A binder for this site on a Pseudomonas sporulation protein faced a surface of mixed chemistry. A helix lay beside a loop and a strand, with nonpolar side chains interspersed among acidic ones and polar backbone groups. Covering such a surface displaces water, which is favorable for hydrocarbon but costly for any polar group left without a partner.

The target sequence was: MRKLMMVMAMLTLAGCGTAFEKAHEAVSQLLENPKTARFTNVRTTDQGNYCGQVKGKDAQGVYGPYRSYAAIPHGDRFEVVIDKDGNDPRVREVCGSAEELLPAVDAAEPGQRWEVRIVSGRNMGSVTDMAARLVENGFVASFVQRDGQTIVYLGPFDSKAEADKERARLMGSRGIESVVMPFSEADKP

The starting design was a helical minibinder of 92 residues: QLSLDEYEALLEGMSRDELIAVMEEAKREARRIKAAHPKVYAEKERFLNQLVDGFNKAETLQEMVNYALLHKIVLKSLLMRAEVRAAERAAQ

Computed backbone of the complex, before any changes:
């Protein structure tokens, strides 16, 4: 019983991390040089799809620009698309507009603040484990009780670009899954 | 200086009475942080109180451990927040 429960919990955590790794591998296979793939601004939609930007080296070893991608789970596989011309209807349908690209383009909306919502399990043990990892890796986390759950987030940040940078740092440092979203008054401690 | 993993392992080896003593010390630490960083402490005071209440109502030793560990993590987060705030003031 305990071994099965540990396996189920590990599969739940590994499922999130494994799904994330599988999504990135699948997207990489669409690139000319899959091993050179770099990802940024990765997020999960409400429907469980992965969205973000990816770049890779061309045949001359030169990086192209970041392009939006979508990875849609179908069981243990992914439907993957890269928006090569900036207006792919599937990427827009799944992920929304190109404005979800890292920043390059516009300043943050005036007055809008942003949070990096940490993706964690719902039980106290999963929340505790995630919180410990954030603190030990030097992240300044906030905690809010809402609807019987503990919400864990970084921020708020004054700009989406700053929040996107922190999300990238989480991914680069520990592969900690998170979503950049508008800061909600309900998340105010 | 124990890592959070080492601290968790220590707590998981404790009796109920030992865990109660740990939480009493944690509450003293919280009072010291409140006195030193009242604005930062206020950000999490309600949540810390909820964790103490959860500890007091816990039905198993593992539940007690989870509440005590999370309480410690939040106190560490408050101290980190205080350091960031102090650095921001020094940069002005």
């Amino acid at each position: 019983m305990r071994k099965l429960m540990m396996v189920m919990a590990m599969l739940t955590l590994a499922g999130c991390g494994t799904a994330f790794e599988k999504a990135h591998e699948a997207v990489s296979q669409l690139l000319e040089n899959p091993k050179t793939a770099r990802f940024t601004n990765v997020r999960t939609t409400d429907q469980g799809n992965y969205c973000g930007q990816v770049k890779g080296k061309d045949a001359q070893g030169v990086y192209g620009p970041y392009r939006s991608y979508a990875a849609i789970p179908h069981g243990d596989r992914f439907e993957v698309v890269i928006d090569k011309d900036g207006n792919d209807p599937r990427v827009r349908e799944v992920c929304g507009s190109a404005e979800e690209l890292l920043p390059a383009v516009d300043a943050a909306e005036p007055g809008q603040r942003w949070e990096v919502r940490i993706v964690s399990g719902r039980n106290m043990g999963s929340v505790t484990d995630m919180a410990a990892r954030l603190v030990e890796n030097g992240f300044v986390a906030s905690f809010v009780q809402r609807d019987g759950q503990t919400i864990v987030y970084l921020g708020p940040f004054d700009s989406k670009a700053e929040a996107d940078k922190e999300r990238a740092r989480l991914m680069g440092s520990r592969g900690i899954e998170s979503v950049v979203m508008p800061f909600s008054e309900a998340d105010k401690p | 200086q124990l890592s959070l993993d080492e601290y968790e392992a220590l707590l998981e080896g404790m009796s109920r009475d030992e865990l109660i003593a740990v939480m009493e010390e944690a509450k003293r630490e919280a009072r010291r942080i409140k006195a030193a960083h009242p604005k930062v402490y206020a950000e999490k005071e309600r949540f810390l109180n909820q964790l103490v209440d959860g500890f007091n109502k816990a039905e198993t030793l593992q539940e007690m451990v989870n509440y005590a560990l999370l309480h410690k993590i939040v106190l560490k987060s408050l101290l980190m927040r205080a350091e960031v705030r102090a650095a921001e003031r020094a940069a002005q």

All structures here were computed, so every effect on binding is a prediction rather than a measurement. Each candidate was made from the working design, the best variant up to that point.

The first candidate changed binder Phe47 to Arg and Leu70 to Met, and predicted binding dropped. Phe47, on helix 3, had rested against target Phe143, Gln145 and Thr150, while Leu70, on helix 4, had touched target Met124 and Thr128. The variant could not be placed reliably on the target. Putting a charge where an aromatic ring had been was a plausible cause, although the pair alone could not establish that.

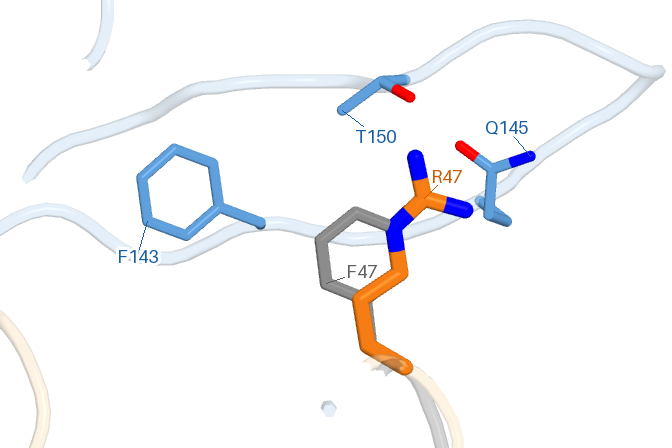
Phe47 to Arg is overlaid on the earlier pose near target Phe143, Gln145 and Thr150, with the old side chain gray, the new one orange and target residues blue. The close-ups each come from a single predicted structure, whose polar contacts are dashed; some don't hold up in repeat predictions, and the text doesn't count them.

Between the working design and a candidate changing Leu4 to Asp and Met80 to Arg, the better predicted binder was the working design. Leu4, on helix 1, had contacted target Ala132, Val135 and Glu136, with a backbone hydrogen bond to the last. Met80, on helix 4, had covered target Val135, Gly138, Phe139 and Val140. No dependable complex emerged, perhaps because both substitutions brought charge to largely nonpolar contacts, with aspartate also approaching an acid.

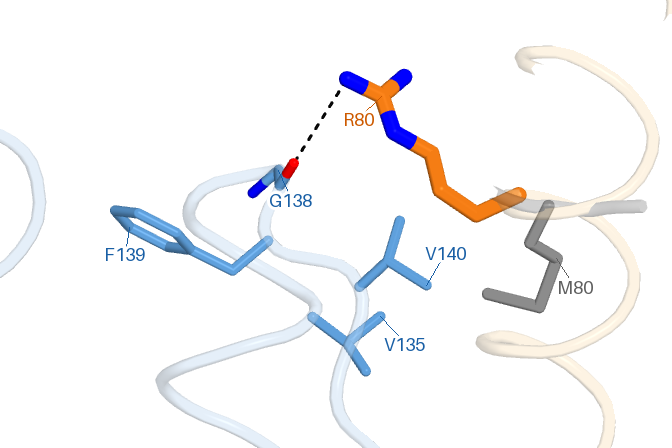
Met80 to Arg is shown with target Val135, Gly138, Phe139 and Val140.

Changing Phe47 to Ser gave a candidate expected to bind more loosely than the working design. Its position on the target was uncertain, but serine is too short to replace a ring spanning target Phe143, Gln145 and Thr150. Losing that packing appeared costly even without an added charge.

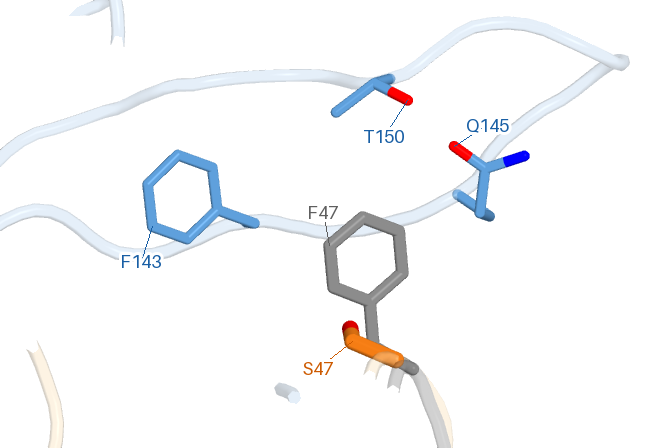
Phe47 to Ser is overlaid on the earlier pose beside target Phe143, Gln145 and Thr150.

When Leu70 to His was examined, modelled binding was diminished. Leucine had offered a hydrocarbon surface to target Met124 and Thr128. Histidine yielded no trustworthy arrangement, possibly because its flat, polar ring fitted poorly or was stripped of water without gaining hydrogen bonds.

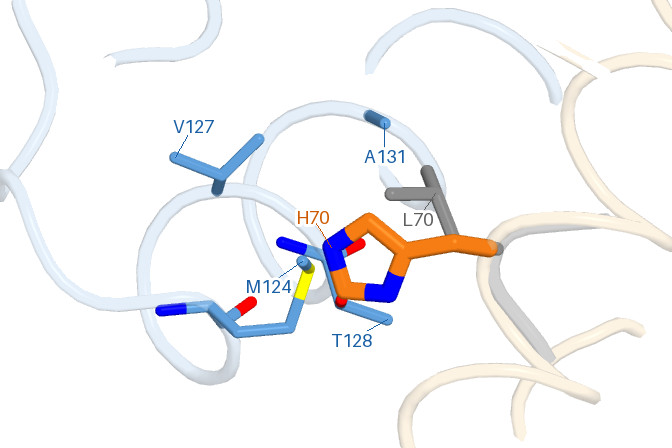
Leu70 to His is superimposed on the earlier pose with target Met124, Val127, Thr128 and Ala131.

Prediction placed the combination of Leu69 to Arg and Leu70 to Ala below the working design. These neighbors on helix 4 had both leaned on target Thr128, and Leu70 had also reached target Met124. The new contacts could not be assigned. Added charge, a gap left by alanine, or both could have been responsible.

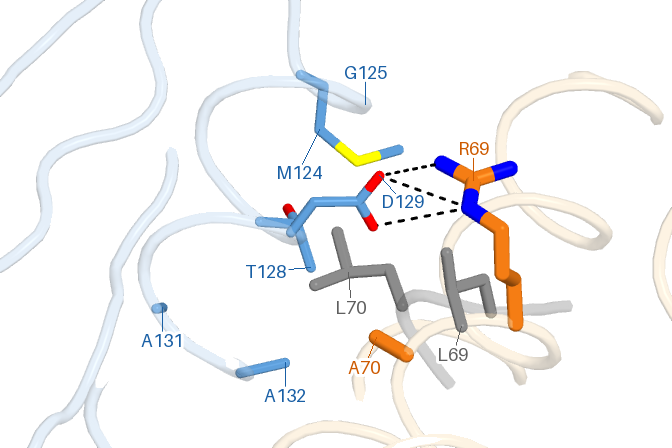
Leu69 to Arg and Leu70 to Ala appear with target Met124, Gly125, Thr128, Asp129, Ala131 and Ala132.

Met80 to Lys was tried next, and computed binding fell. Methionine had lain across target Val135 and the loop from Gly138 to Val140, whereas the lysine variant had no well-defined placement. Both side chains are long and flexible, which suggested that lysine's charge was the difficulty on this nonpolar patch.

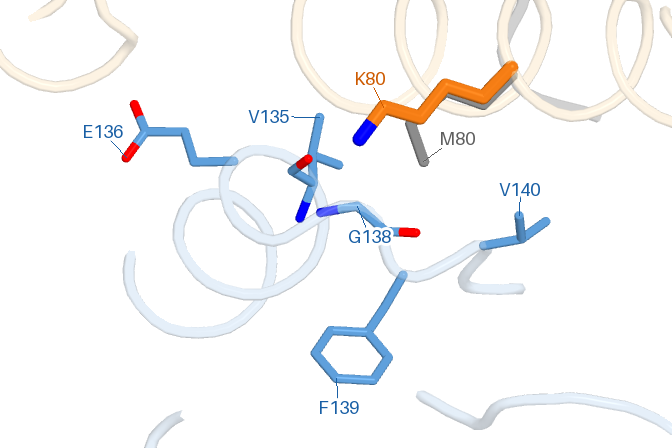
Met80 to Lys is overlaid on the earlier pose with target Val135, Glu136, Gly138, Phe139 and Val140.

Of the working design and a candidate changing Phe47 to Leu and Ile73 to Trp, the former was predicted to bind better. Ile73, on helix 4, had fitted against Thr128, Ala131, Ala132 and Val135 of the target helix. Tryptophan may have crowded that space, while leucine may have covered target Phe143 less fully than the ring had. No reliable structure was available to support either explanation.

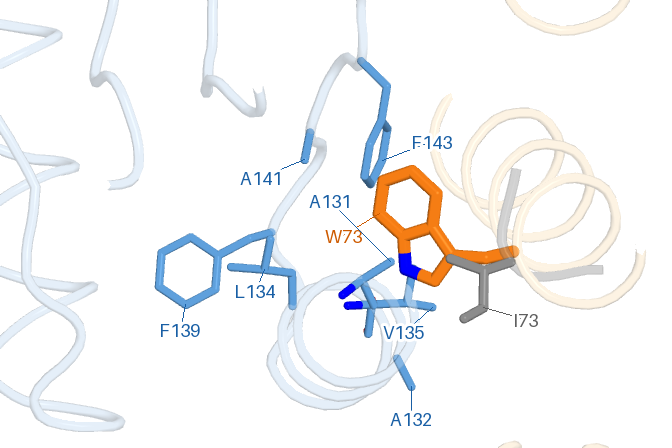
Ile73 to Trp is shown among target Ala131, Ala132, Leu134, Val135, Phe139, Ala141 and Phe143.

Leu4 to Met with Ile73 to Phe was flagged as looser in prediction than the working design. Both original residues had touched target Ala132 and Val135, and where their replacements would sit remained unclear. Since both substitutions preserved nonpolar character, shape seemed to matter in at least one of these positions.

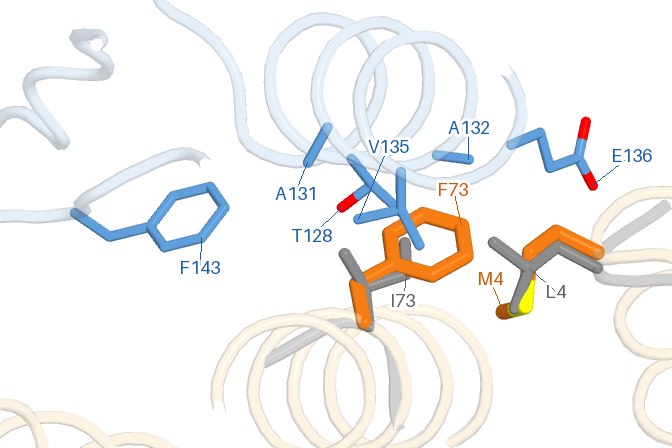
Leu4 to Met and Ile73 to Phe are laid onto the earlier pose with target Thr128, Ala131, Ala132, Val135, Glu136 and Phe143.

Leu4 to Arg and Met80 to Ile were examined together, and they weakened predicted binding. Arginine might in principle have paired with target Glu136, but no credible complex formed to show it. Leucine's fit against the target helix may have been lost, or the shorter, branched isoleucine may have lacked methionine's reach across the target loop.

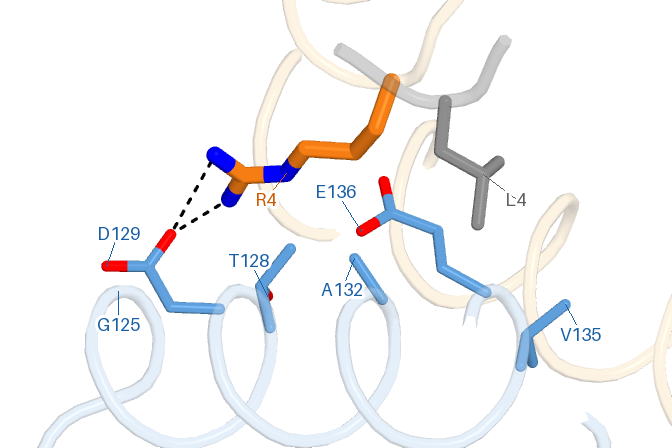
Leu4 to Arg appears with target Gly125, Thr128, Asp129, Ala132, Val135 and Glu136.

The calculations put Ser3 to Arg with Leu70 to Met about level with the working design, which was retained. Binder position 3, in a loop, only grazed target Glu136 with either side chain. Met70 kept the contact with target Thr128 and exchanged Met124 for Val127. This apparent tolerance of methionine pointed to Arg47 as the likelier problem in the first candidate.

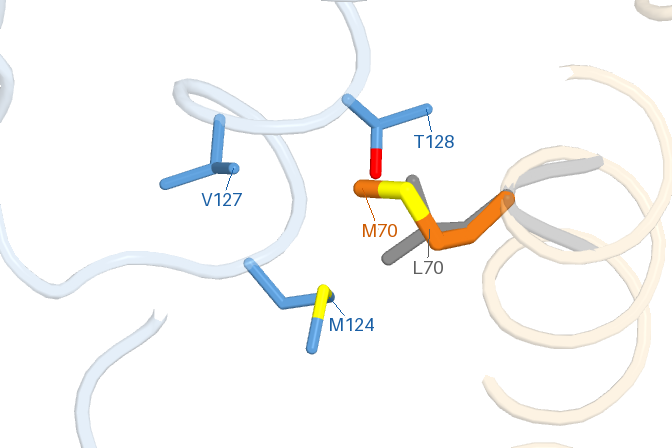
Leu70 to Met is shown with target Met124, Val127 and Thr128, the old binder laid onto the new pose.

Compared with the working design, Ser77 to Leu gave worse predicted binding. Ser77, on helix 4, had formed a hydrogen bond to the backbone of target Ala141, and the variant could not be positioned with any certainty. Leucine has more bulk and no hydroxyl, so it probably covered a polar backbone group while removing its partner.

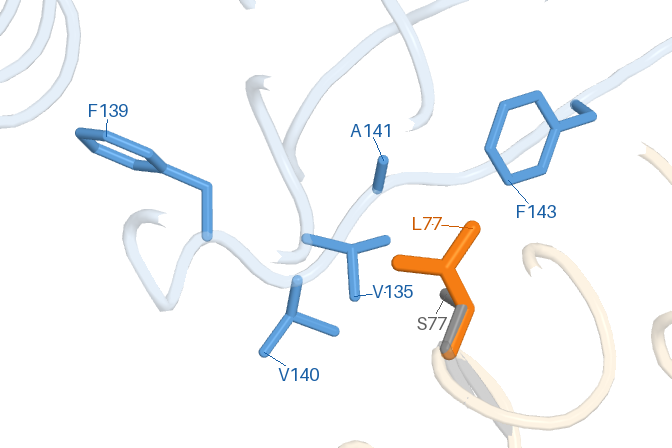
Ser77 to Leu is overlaid on the earlier pose near target Val135, Phe139, Val140, Ala141 and Phe143.

Lys44 to Gln and Arg81 to Asn were tried together, and predicted binding rose sharply. Lys44, on helix 3, had scarcely reached target Ser142 and Phe143. Gln44 settled against both and made a hydrogen bond to the backbone of Phe143. On helix 4, Asn81 touched target Val140 as arginine had. A neutral amide can both donate and accept hydrogen bonds, which suits an exposed strand backbone, but neither substitution was tested alone, so the gain belonged to the pair. This candidate became the working design.

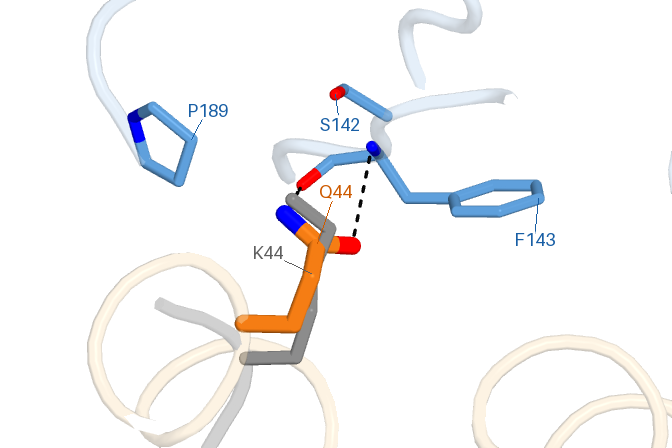
Lys44 to Gln is shown with target Ser142, Phe143 and Pro189.

Between this new working design and a candidate changing Asp53 to Glu and Asn81 to Lys, neither was clearly the better predicted binder. Position 53, on helix 3, made no lasting contact with the target in either form. Lys81 stayed against target Val140 and added a hydrogen bond to target Ser142, perhaps one worth little more than the bonds to water it replaced. Neither substitution was kept.

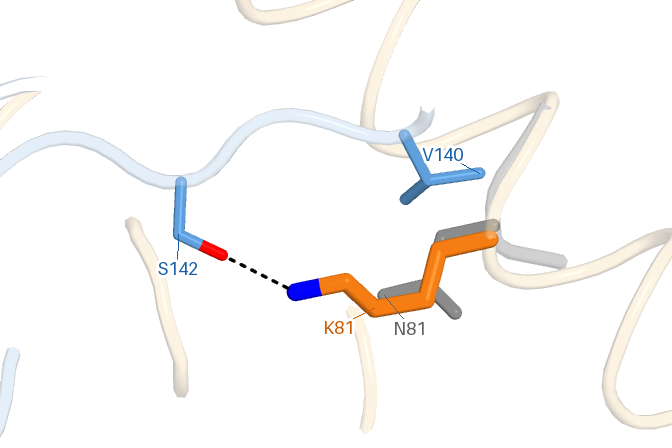
Asn81 to Lys appears beside target Val140 and Ser142.

Val84 to Ala was predicted to be practically indistinguishable from the working design and was not carried forward. Val84, on helix 4, had merely brushed target Val140, and alanine made no persistent contact. So marginal an interaction apparently contributed little.

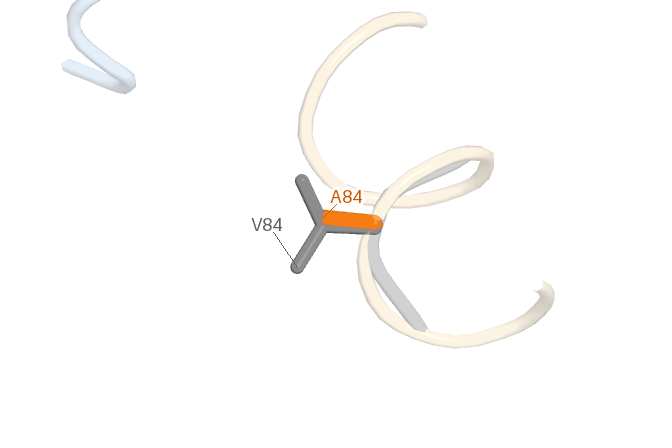
Val84 to Ala is shown with the old binder laid onto the new pose and no target residue near enough to draw.

When Ile73 to Thr was examined, modelled binding was enhanced. Threonine retained contact with target Ala131 and Val135 but gave up Thr128 and Ala132. Elsewhere, binder Lys76 gained a salt bridge to target Glu136, binder Leu4 and Ser77 picked up contacts with target Val135, and binder Asn66 lost one with target Met124. The smaller, still branched side chain may have let the helices settle differently, a reading consistent with the poorer candidates that carried large rings here. The substitution was kept.

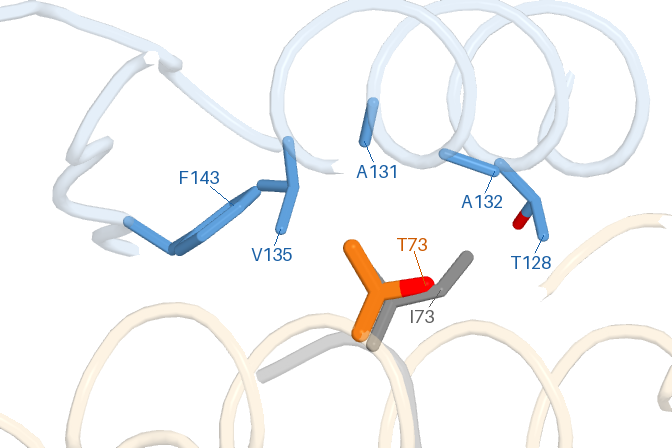
Ile73 to Thr is shown with target Thr128, Ala131, Ala132, Val135 and Phe143.

The best design overall thus combined Lys44 to Gln, Ile73 to Thr and Arg81 to Asn. It ranked far above the start in predicted binding, and its interface was modelled with confidence.

Its sequence was: QLSLDEYEALLEGMSRDELIAVMEEAKREARRIKAAHPKVYAEQERFLNQLVDGFNKAETLQEMVNYALLHKTVLKSLLMNAEVRAAERAAQ

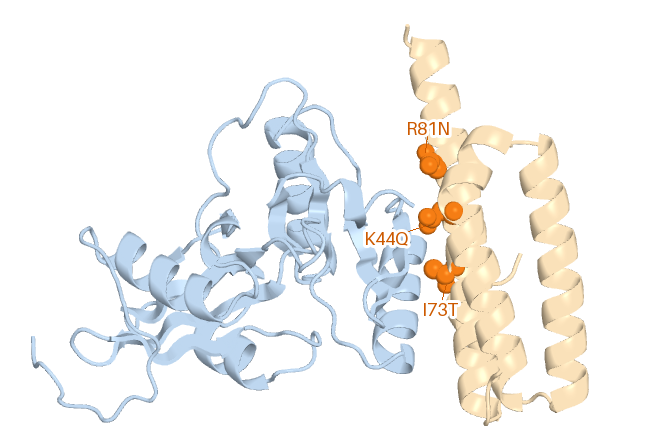
The whole final complex is shown with the target pale blue, the binder pale orange and the side chains that differ from the start as orange spheres.

For this target, the predictions favored nonpolar packing combined with polar partners for the backbone. The packing came from binder Phe47 against the target strand around Phe143, Leu4 and Leu69 against the target helix, leucine or methionine at position 70, and Met80 across the target loop, although the evidence at positions 4 and 69 came only from paired substitutions. Binder Ser77 and Gln44, the latter introduced alongside Asn81, bonded to the backbone of target Ala141 and Phe143, respectively. A compact threonine was preferred at binder position 73, with Lys76 reaching target Glu136, while positions 53, 81 and 84 allowed some latitude. The predictions disfavored charged or polar replacements at the main nonpolar contacts, candidates with bulky rings at position 73, and trading the hydroxyl of Ser77 for a larger hydrocarbon.